# Side-chain swaps in an antibody against a bacterial RidA family protein

The antibody Fv covered a patch of a bacterial RidA family protein made of helical stretches, neighbouring loops and the tail of the chain. Its heavy chain made most of the contacts, while its light chain met the tail. Every structure and binding outcome here was predicted, not measured.

Target sequence: MAQARQVFDNLRQTLAAAGCSFGDVVKVTLFLTDVSDRSRINSVRQEHFGASRPASTLVEVSALAVPGAKVEVEAIAVMPS

Starting antibody: VH: EVQLVESGGGLVQPGGSLRLSCAASGFTLDNFAMHWVRQAPGKGLEWVGWIHPFNGKTDYADSVKGRFTISADTSKNTAYLQMNSLRAEDTAVYYCARRDIRNSYWGQGTLVTVSS VL: DIQMTQSPSSLSASVGDRVTITCRASQDILNRLAWYQQKPGKAPKLLIYSGYYKPSGVPSRFSGSGSGTDFTLTISSLQPEDFATYYCQQRGSGRWTFGQGTKVEIK

Computed backbone of the complex, before any changes:
């Protein structure tokens, strides 16, 4: 849970630097080391996306590059120009 | 579940000031850019400006720049439109809207009338 | 700013008619265009985003087409509840711009 909140908070900061918010996201991909965490991670995702519904992929992977990491998130957003 | 409610509209004399509120529920304001759009009676929609509540960045239509200020109080989950030096042409229903690519979330609007 | 020109400004049609509304942008906005329906006393309701796509709950009779500068909203078989004013909106910049509106009247 703490890692999940941190990755979404980091995503918000990155989006904001580009002038974007979660409403500008068209695709999100979640990578988990343990798919049994899906429901807990989905609740954090829904808190941030607030009924926004980007195309969404969630997959289990054997490991993430940072030691001890359990979740990563990446997104594609449309920048207002 | 997502709701936006505007308030603070009313009758004001030219040169006066008024502050509008946009109370958000069903989402966290910090996570979404917020726009103000107005509609004069019998006329079309006119964009007023926007704010990114997380970092406070704003932009304004040229017709209101220097007179209107958009702000947000994330602890109250509310955005604001401060309108100063009001003119008759500012008479309109004012909507707040959440910026979304695939969705549209607008309030029901609040009427501002600028008249002697 | 990007200017949006709608045509026609008003039209009158019968239930069952095919209705077409056009919108022209002053510069290329790719597919970053939305269409809204607004009924008297109500906030605008999104019909089409990104030129083509319909949000959930929008009837199949509504469709969008076009890209770049020229866009079209089509109502394939007009219904009594489609009496409204329709607006296009460019979303190609953070500074939103709307067309002047098209009022659709049912005979």
């Amino acid at each position: 849970m703490a890692q999940a909140r941190q990755v979404f908070d980091n995503l918000r900061q990155t989006l904001a630097a580009a002038g974007c918010s979660f409403g500008d996201v068209v695709k999100v991909t979640l990578f988990l080391t343990d798919v049994s965490d899906r429901s807990r991670i989905n609740s954090v995702r829904q808190e941030h996306f607030g009924a926004s519904r980007p195309a969404s992929t969630l997959v289990e992977v054997s490991a993430l590059a940072v030691p001890g990491a359990k979740v990563e998130v990446e997104a594609i957003a449309v920048m207002p120009s | 579940e997502v709701q936006l409610v505007e308030s603070g509209g009313g009758l004001v004399q030219p040169g006066g000031s008024l502050r509008l509120s946009c109370a958000a529920s069903g989402f966290t304001l910090d996570n979404f850019a917020m726009h103000w759009v107005r509609q004069a009676p019998g006329k079309g929609l006119e964009w007023v400006g926007w704010i990114h509540p997380f970092n406070g960045k704003t932009d304004y239509a040229d017709s209101v720049k220097g007179r209107f200020t958009i702000s947000a109080d994330t602890s109250k989950n509310t955005a604001y439109l401060q309108m100063n030096s009001l003119r008759a042409e500012d008479t309109a229903v004012y909507y707040c809207a959440r910026r979304d690519i695939r969705n549209s979330y607008w309030g029901q609007g609040t009427l501002v009338t600028v008249s002697s | 700013d990007i200017q949006m020109t709608q045509s026609p400004s008003s039209l009158s049609a019968s239930v069952g008619d095919r209705v077409t509304i056009t919108c022209r942008a002053s510069q290329d906005i790719l597919n970053r265009l939305a269409w809204y329906q607004q009924k008297p006393g109500k906030a605008p309701k999104l019909l089409i985003y990104s030129g083509y796509y319909k949000p959930s709950g929008v009837p199949s009779r509504f469709s969008g087409s076009g890209s770049g500068t020229d866009f079209t909203l089509t109502i394939s078989s007009l219904q009594p509840e489609d009496f409204a004013t329709y607006y296009c909106q460019q979303r190609g910049s953070g500074r939103w711009t709307f067309g002047q509106g098209t009022k659709v009247e049912i005979k």

Residues are numbered sequentially along each chain, not by an antibody scheme. Each round was compared with the parent, the best design up to then.

## Round 1: heavy-chain Gly26

Heavy-chain glycine 26 to leucine altered a CDR-H1 residue with no lasting target contact. The variant ranked level with the parent and was dropped. Leucine made no steady contact either, probably because the target lay out of reach.

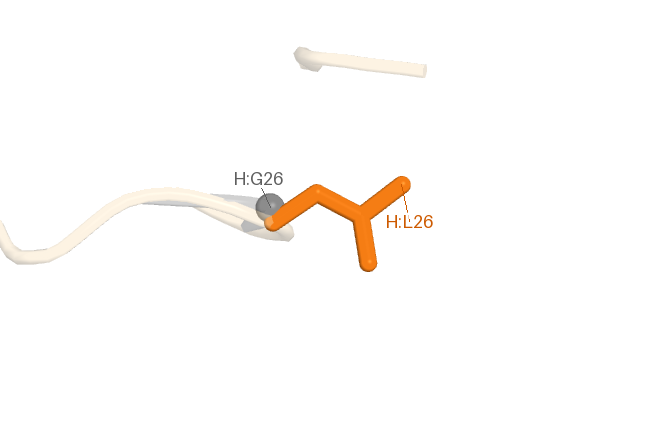
Heavy-chain glycine 26 to leucine, old side chain gray and new orange, with no target residue (blue in other close-ups) near enough to draw. These views use one predicted model apiece and draw its polar contacts as dashes; a bond that most other predictions lack is treated as absent in the text.

## Round 2: light-chain Gly94

Light-chain Gly94, in CDR-L3, grazed target Pro80 and Ser81 before the swap of glycine 94 to leucine. Computed binding hardly moved, and the parent stayed. Leucine did rest against Pro80, but that added packing apparently counted for little.

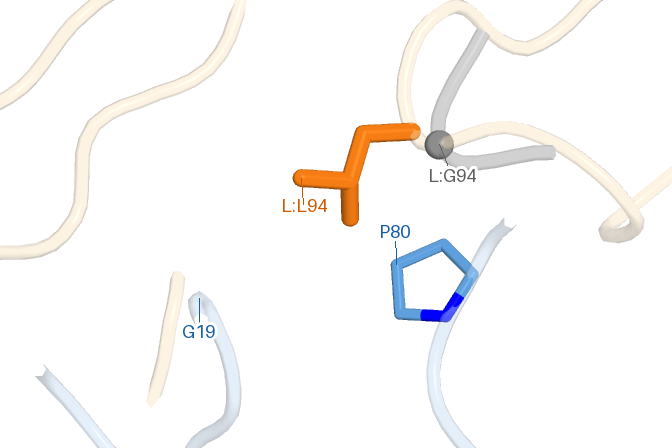
Light-chain glycine 94 to leucine, with target Gly19 and Pro80.

## Round 3: heavy-chain His52 and Arg99

Heavy-chain histidine 52 to glutamate came with heavy-chain arginine 99 to aspartate. In CDR-H2, His52 had leaned on target Ala16 and hydrogen-bonded to the Cys20 backbone. In CDR-H3, Arg99 had bonded to the target's Gly19 backbone and formed a salt bridge with Asp24.

The variant ranked far worse and was discarded. It could not be placed reliably on the target. Added negative charge near target Asp24 was a plausible cause, but this round could not separate the swaps.

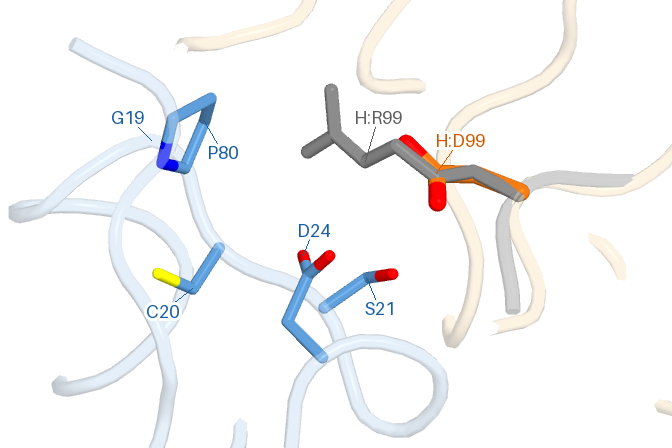
Heavy-chain arginine 99 to aspartate, laid onto the parent's pose, with target Gly19, Ser21 and Asp24.

## Round 4: heavy-chain Arg99

Heavy-chain arginine 99 to threonine replaced the partner of target Gly19 and Asp24 with a short, neutral residue. This was predicted to weaken binding, so arginine stayed. Threonine held no steady contact, and heavy-chain Ala33 lost its backbone bond to target Ser21, although heavy-chain Asp100 settled against target Gly23. Arginine's reach and charge were probably both missed.

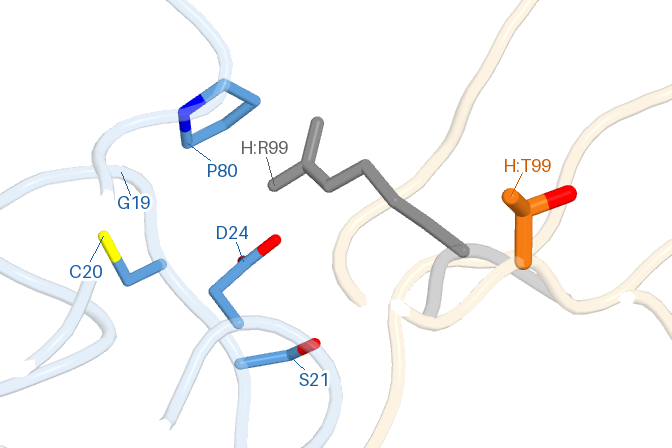
Heavy-chain arginine 99 to threonine, with target Gly19, Ser21 and Asp24.

## Round 5: heavy-chain Arg99

Heavy-chain arginine 99 to aspartate, made alone, reversed the charge facing target Asp24. Computed binding fell sharply, and the swap was rejected. No dependable pose emerged, showing that this swap could produce a setback like round 3's by itself. Aspartate likely fared worse than threonine because it replaced the salt bridge with repulsion.

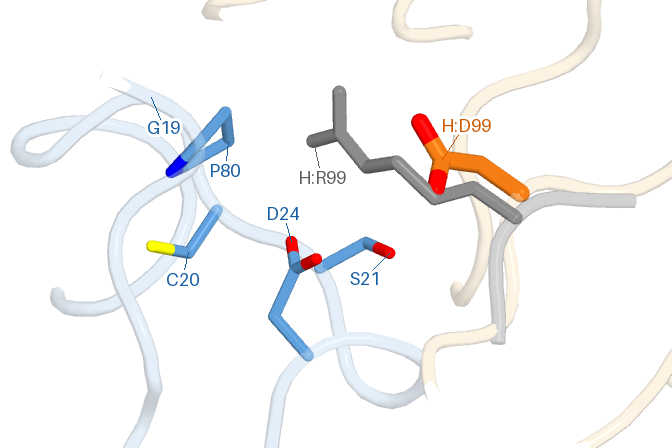
Heavy-chain arginine 99 to aspartate, with target Gly19, Ser21 and Asp24.

## Round 6: heavy-chain Gly26 and Asn55

Heavy-chain glycine 26 to serine accompanied heavy-chain asparagine 55 to proline. Gly26 had sat clear of the target, while Asn55, in CDR-H2, had hydrogen-bonded to the backbone of target Ala16. The pair made a poorer predicted binder and was dropped.

Serine stayed clear, and proline only brushed Ala16. Heavy-chain Asn31 lost its bond to target Arg12, and heavy-chain Phe32 left target Gly50 and Ser52. Proline, which cannot donate a hydrogen bond and constrains the backbone, was the likelier cause, though it was never tested alone.

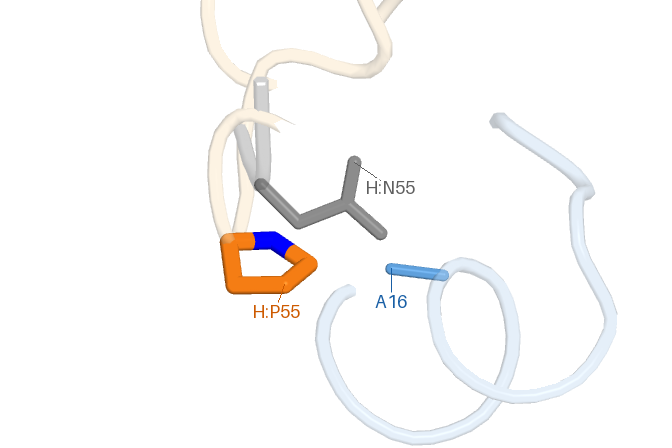
Heavy-chain asparagine 55 to proline, with target Ala16.

## Round 7: heavy-chain Asp100

Heavy-chain aspartate 100 to asparagine neutralized a CDR-H3 residue that had skimmed target Gly23 and Ser52. It ranked worse, and aspartate stayed.

Asparagine hydrogen-bonded to target Ser52, and heavy-chain Asn103 bonded to the target's Ala51 backbone. However, heavy-chain Phe32 left Ser52, and light-chain Arg32 lost its bond to the target's Met79 backbone. These trades did not clearly explain the decline; aspartate's charge may have helped organize its arginine-rich loop.

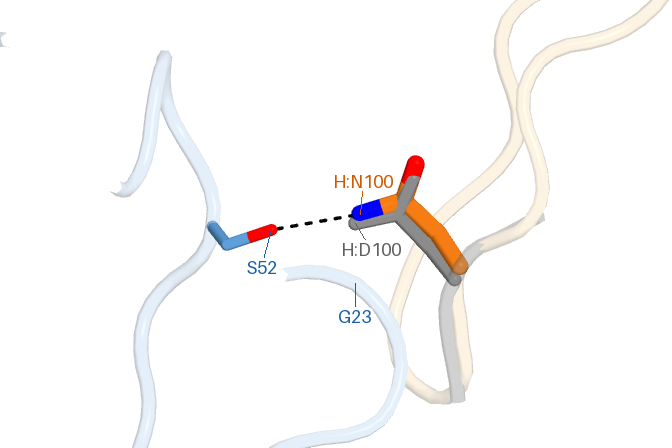
Heavy-chain aspartate 100 to asparagine, with target Gly23 and Ser52.

## Round 8: heavy-chain Asp100

Heavy-chain aspartate 100 to tyrosine put a ring where aspartate had lightly touched target Gly23 and Ser52. The result was a much poorer predicted binder and was discarded. Its position on the target was uncertain. Tyrosine removed the charge, as asparagine had, and its bulk may also have crowded the interface.

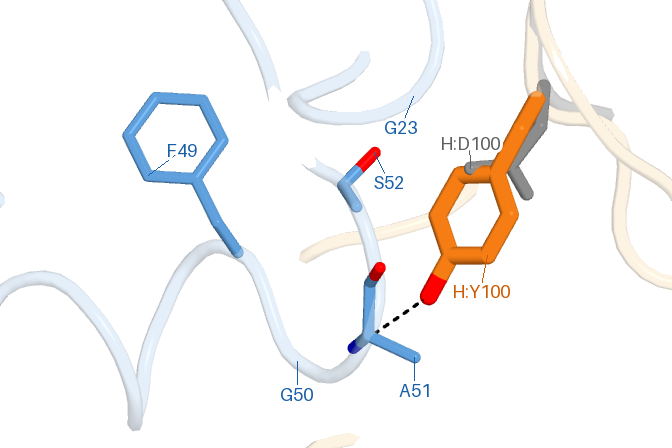
Heavy-chain aspartate 100 to tyrosine, with target Gly23 and the stretch from Phe49 to Ser52.

## Round 9: heavy-chain Gly26

Heavy-chain glycine 26 to alanine added a methyl group at a position without steady target contact. Predicted binding was essentially unchanged, and glycine stayed. Like leucine, alanine found no partner, suggesting a tolerant site outside the interface.

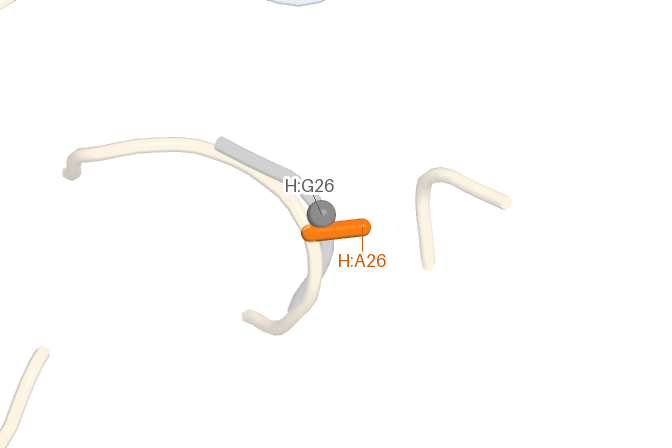
Heavy-chain glycine 26 to alanine, with no target residue near enough to draw.

## Round 10: heavy-chain Ile101

Heavy-chain Ile101, in CDR-H3, had packed against target Asp24 and Val78 and shared a backbone hydrogen bond with Gly23. Swapping isoleucine 101 to arginine was predicted to impair binding, so the parent stood. Arginine kept the backbone bond and lay against target Val26 and Val78, without forming a salt bridge to Asp24. This valine-lined patch probably preferred a nonpolar side chain.

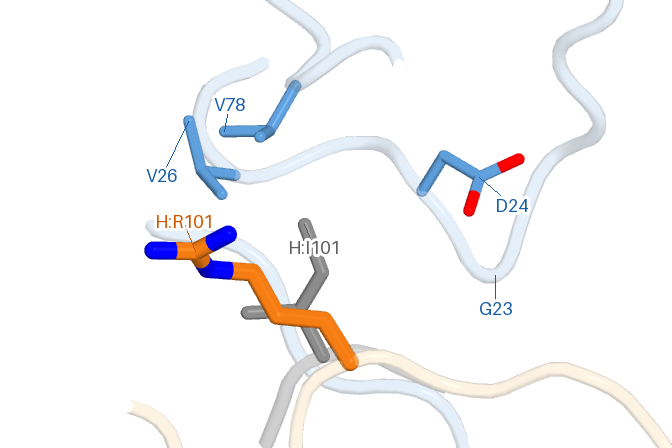
Heavy-chain isoleucine 101 to arginine, with target Gly23, Asp24, Val26 and Val78.

## Round 11: heavy-chain Phe54

Heavy-chain phenylalanine 54 to leucine changed a CDR-H2 residue lying across the target helix at Arg12, Gln13 and Ala16. Computed binding went down, and phenylalanine stayed. Leucine touched the same residues, so the contacts alone gave no explanation. A broad, flat ring may have covered the helix better.

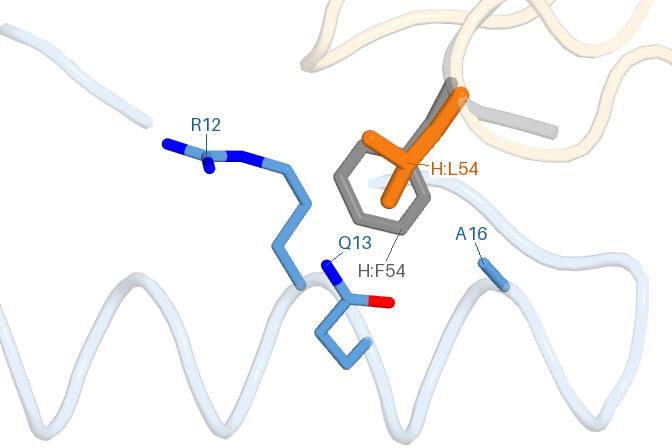
Heavy-chain phenylalanine 54 to leucine, with target Arg12, Gln13 and Ala16.

## Round 12: light-chain Gly92

Light-chain glycine 92 to tyrosine enlarged a CDR-L3 residue whose backbone had hydrogen-bonded to target Ser81. The variant ranked better and became the parent. Tyrosine packed against Ser81 and hydrogen-bonded to it, including backbone to backbone. This fuller contact with the target's tail apparently outweighed the loss of light-chain Arg32's bond to target Met79.

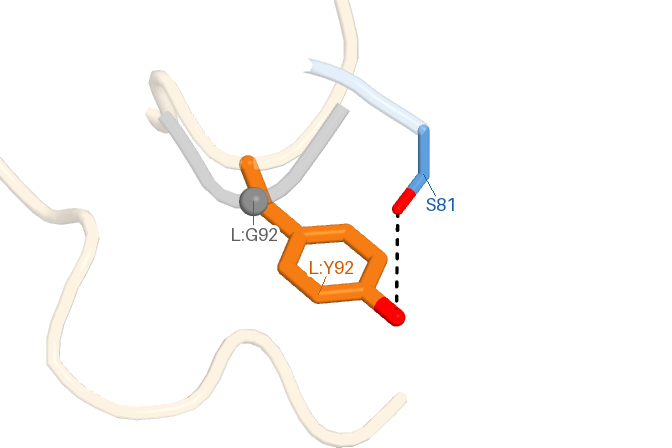
Light-chain glycine 92 to tyrosine, with target Ser81.

## Round 13: heavy-chain Asp30 and light-chain Lys54

Heavy-chain aspartate 30 to isoleucine was paired with light-chain lysine 54 to leucine. Asp30, in CDR-H1, had formed a salt bridge with target Arg12; Lys54, in CDR-L2, had no steady contact. Together they were predicted to strengthen binding, and both were carried forward.

Isoleucine packed against Arg12, leucine remained off the target, and heavy-chain Asn31 lost its bond to the target's His48 backbone. Covering arginine's hydrocarbon stem may have been worth more than an exposed salt bridge, but neither swap could be credited alone.

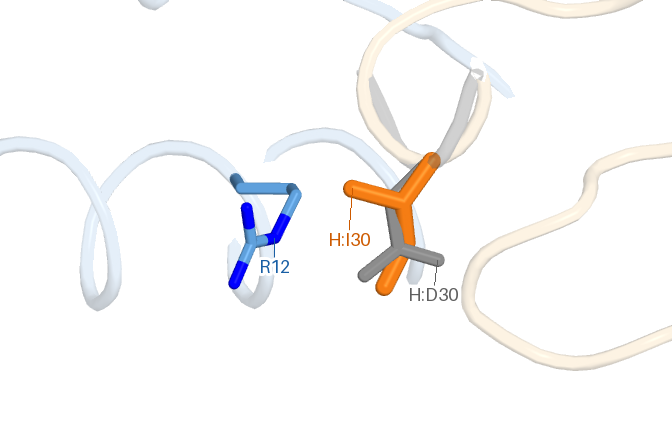
Heavy-chain aspartate 30 to isoleucine, with target Arg12.

## Round 14: heavy-chain Arg102 and light-chain Tyr92

Heavy-chain arginine 102 to histidine came with light-chain tyrosine 92 to glutamine. Arg102, in CDR-H3, had hydrogen-bonded to the backbones of target Val26 and Arg53, while Tyr92 had held target Ser81. The variant ranked far worse and was discarded.

Histidine merely grazed target Arg53, and glutamine brushed Pro80 and Ser81. Heavy-chain Arg99 lost target Gly19 and Asp24, and heavy-chain Ala33 lost Ser21. Gains elsewhere, including a salt bridge from light-chain Arg91 to target Asp24, did not compensate. Loosening separate anchors probably shifted the interface, though each swap's share was unknown.

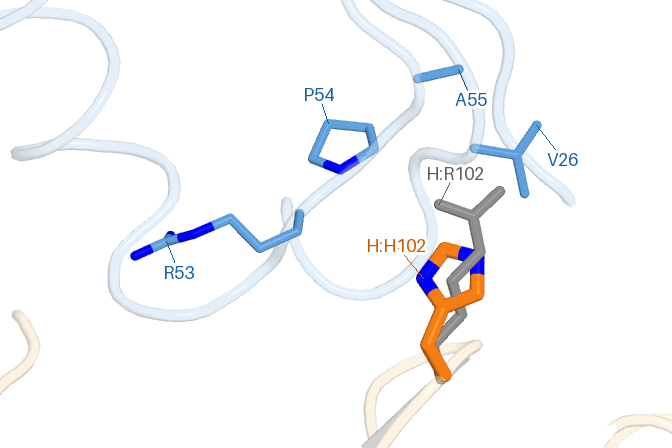
Heavy-chain arginine 102 to histidine, with target Val26 and Arg53.

## Round 15: heavy-chain His52

Heavy-chain histidine 52 to asparagine shrank the residue touching target Ala16 and bonding to the Cys20 backbone. Computed binding held about steady, and histidine stayed. Asparagine made only glancing contact with both, suggesting that histidine's interactions contributed little overall.

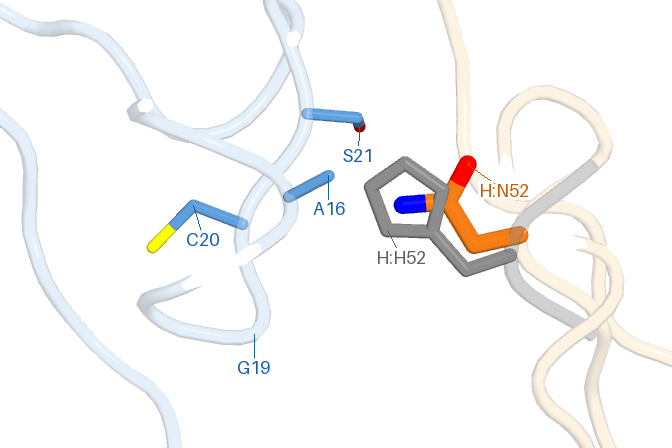
Heavy-chain histidine 52 to asparagine, with target Ala16 and Cys20.

## Round 16: heavy-chain Ala33

Heavy-chain alanine 33 to isoleucine enlarged a CDR-H1 residue whose backbone had hydrogen-bonded to target Ser21. This gave a better predicted binder, which became the parent. Isoleucine kept that bond and packed against target Cys20 and Ser21, probably filling space that alanine had left empty.

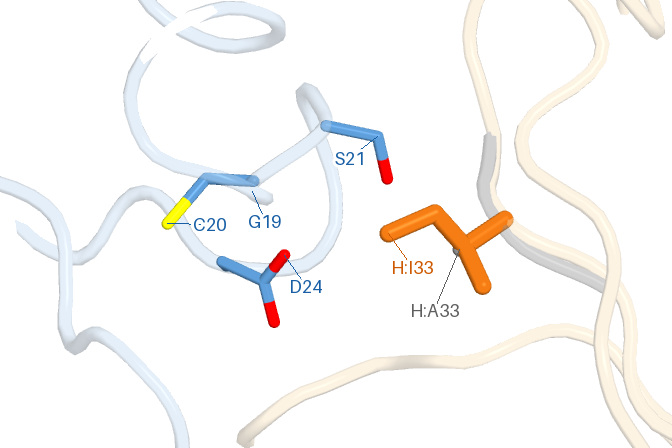
Heavy-chain alanine 33 to isoleucine, with target Cys20 and Ser21.

## Round 17: heavy-chain Ile101 and Asn103

Heavy-chain isoleucine 101 to methionine accompanied heavy-chain asparagine 103 to leucine, both in CDR-H3. Ile101 had bonded to target Gly23 and packed against Asp24, Val26 and Val78; Asn103 had skimmed target Ala51 and Ser52. The variant ranked about the same and was not kept.

Both replacements reproduced those contacts, although heavy-chain Arg102 and light-chain Arg32 lost bonds to the backbones of target Arg53 and Met79, respectively. Methionine's apparent fit was consistent with a nonpolar preference at this site.

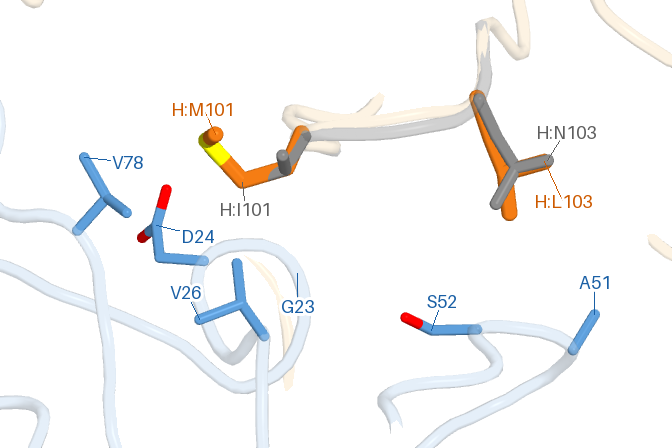
Heavy-chain isoleucine 101 to methionine and asparagine 103 to leucine, with target Val26, Ala51, Ser52 and Val78.

## The resulting design

The best design came from round 16 and carried heavy-chain Ile30 and Ile33 with light-chain Leu54 and Tyr92. It ranked far better than the start, with a confidently predicted interface.

Final antibody: VH: EVQLVESGGGLVQPGGSLRLSCAASGFTLINFIMHWVRQAPGKGLEWVGWIHPFNGKTDYADSVKGRFTISADTSKNTAYLQMNSLRAEDTAVYYCARRDIRNSYWGQGTLVTVSS VL: DIQMTQSPSSLSASVGDRVTITCRASQDILNRLAWYQQKPGKAPKLLIYSGYYLPSGVPSRFSGSGSGTDFTLTISSLQPEDFATYYCQQRYSGRWTFGQGTKVEIK

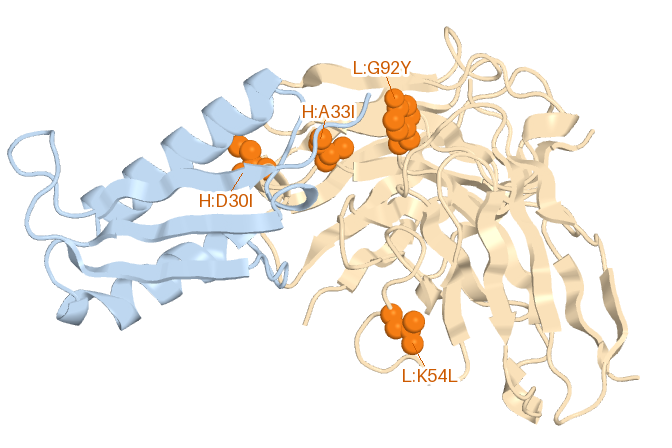
The whole final complex, target pale blue and binder pale orange, with changed side chains as orange spheres.

## What this target wants from a binder

The predictions favored nonpolar packing around a frame of backbone hydrogen bonds. On the heavy chain, that meant an aromatic ring at 54 over the target's Arg12 helix, isoleucine at 33 against target Cys20 and Ser21, and a nonpolar side chain at 101 beside target Val26 and Val78. Light-chain Tyr92 suited target Ser81. Heavy-chain Ile30 was favored only in company with light-chain Leu54.

Heavy-chain Asn31, Phe32, Arg98 and Arg102 also carried the modelled interface, though none was tested alone. The predictions favored keeping heavy-chain Asp100 and Arg99, even though neither was among the final model's steady contacts.

The heavy-chain swaps they disfavored most were an acid at 99 and a bulky ring at 100, followed by threonine at 99, asparagine at 100, arginine at 101, leucine at 54 and possibly proline at 55. Swaps at heavy-chain 26 and light-chain 94 offered no predicted gain.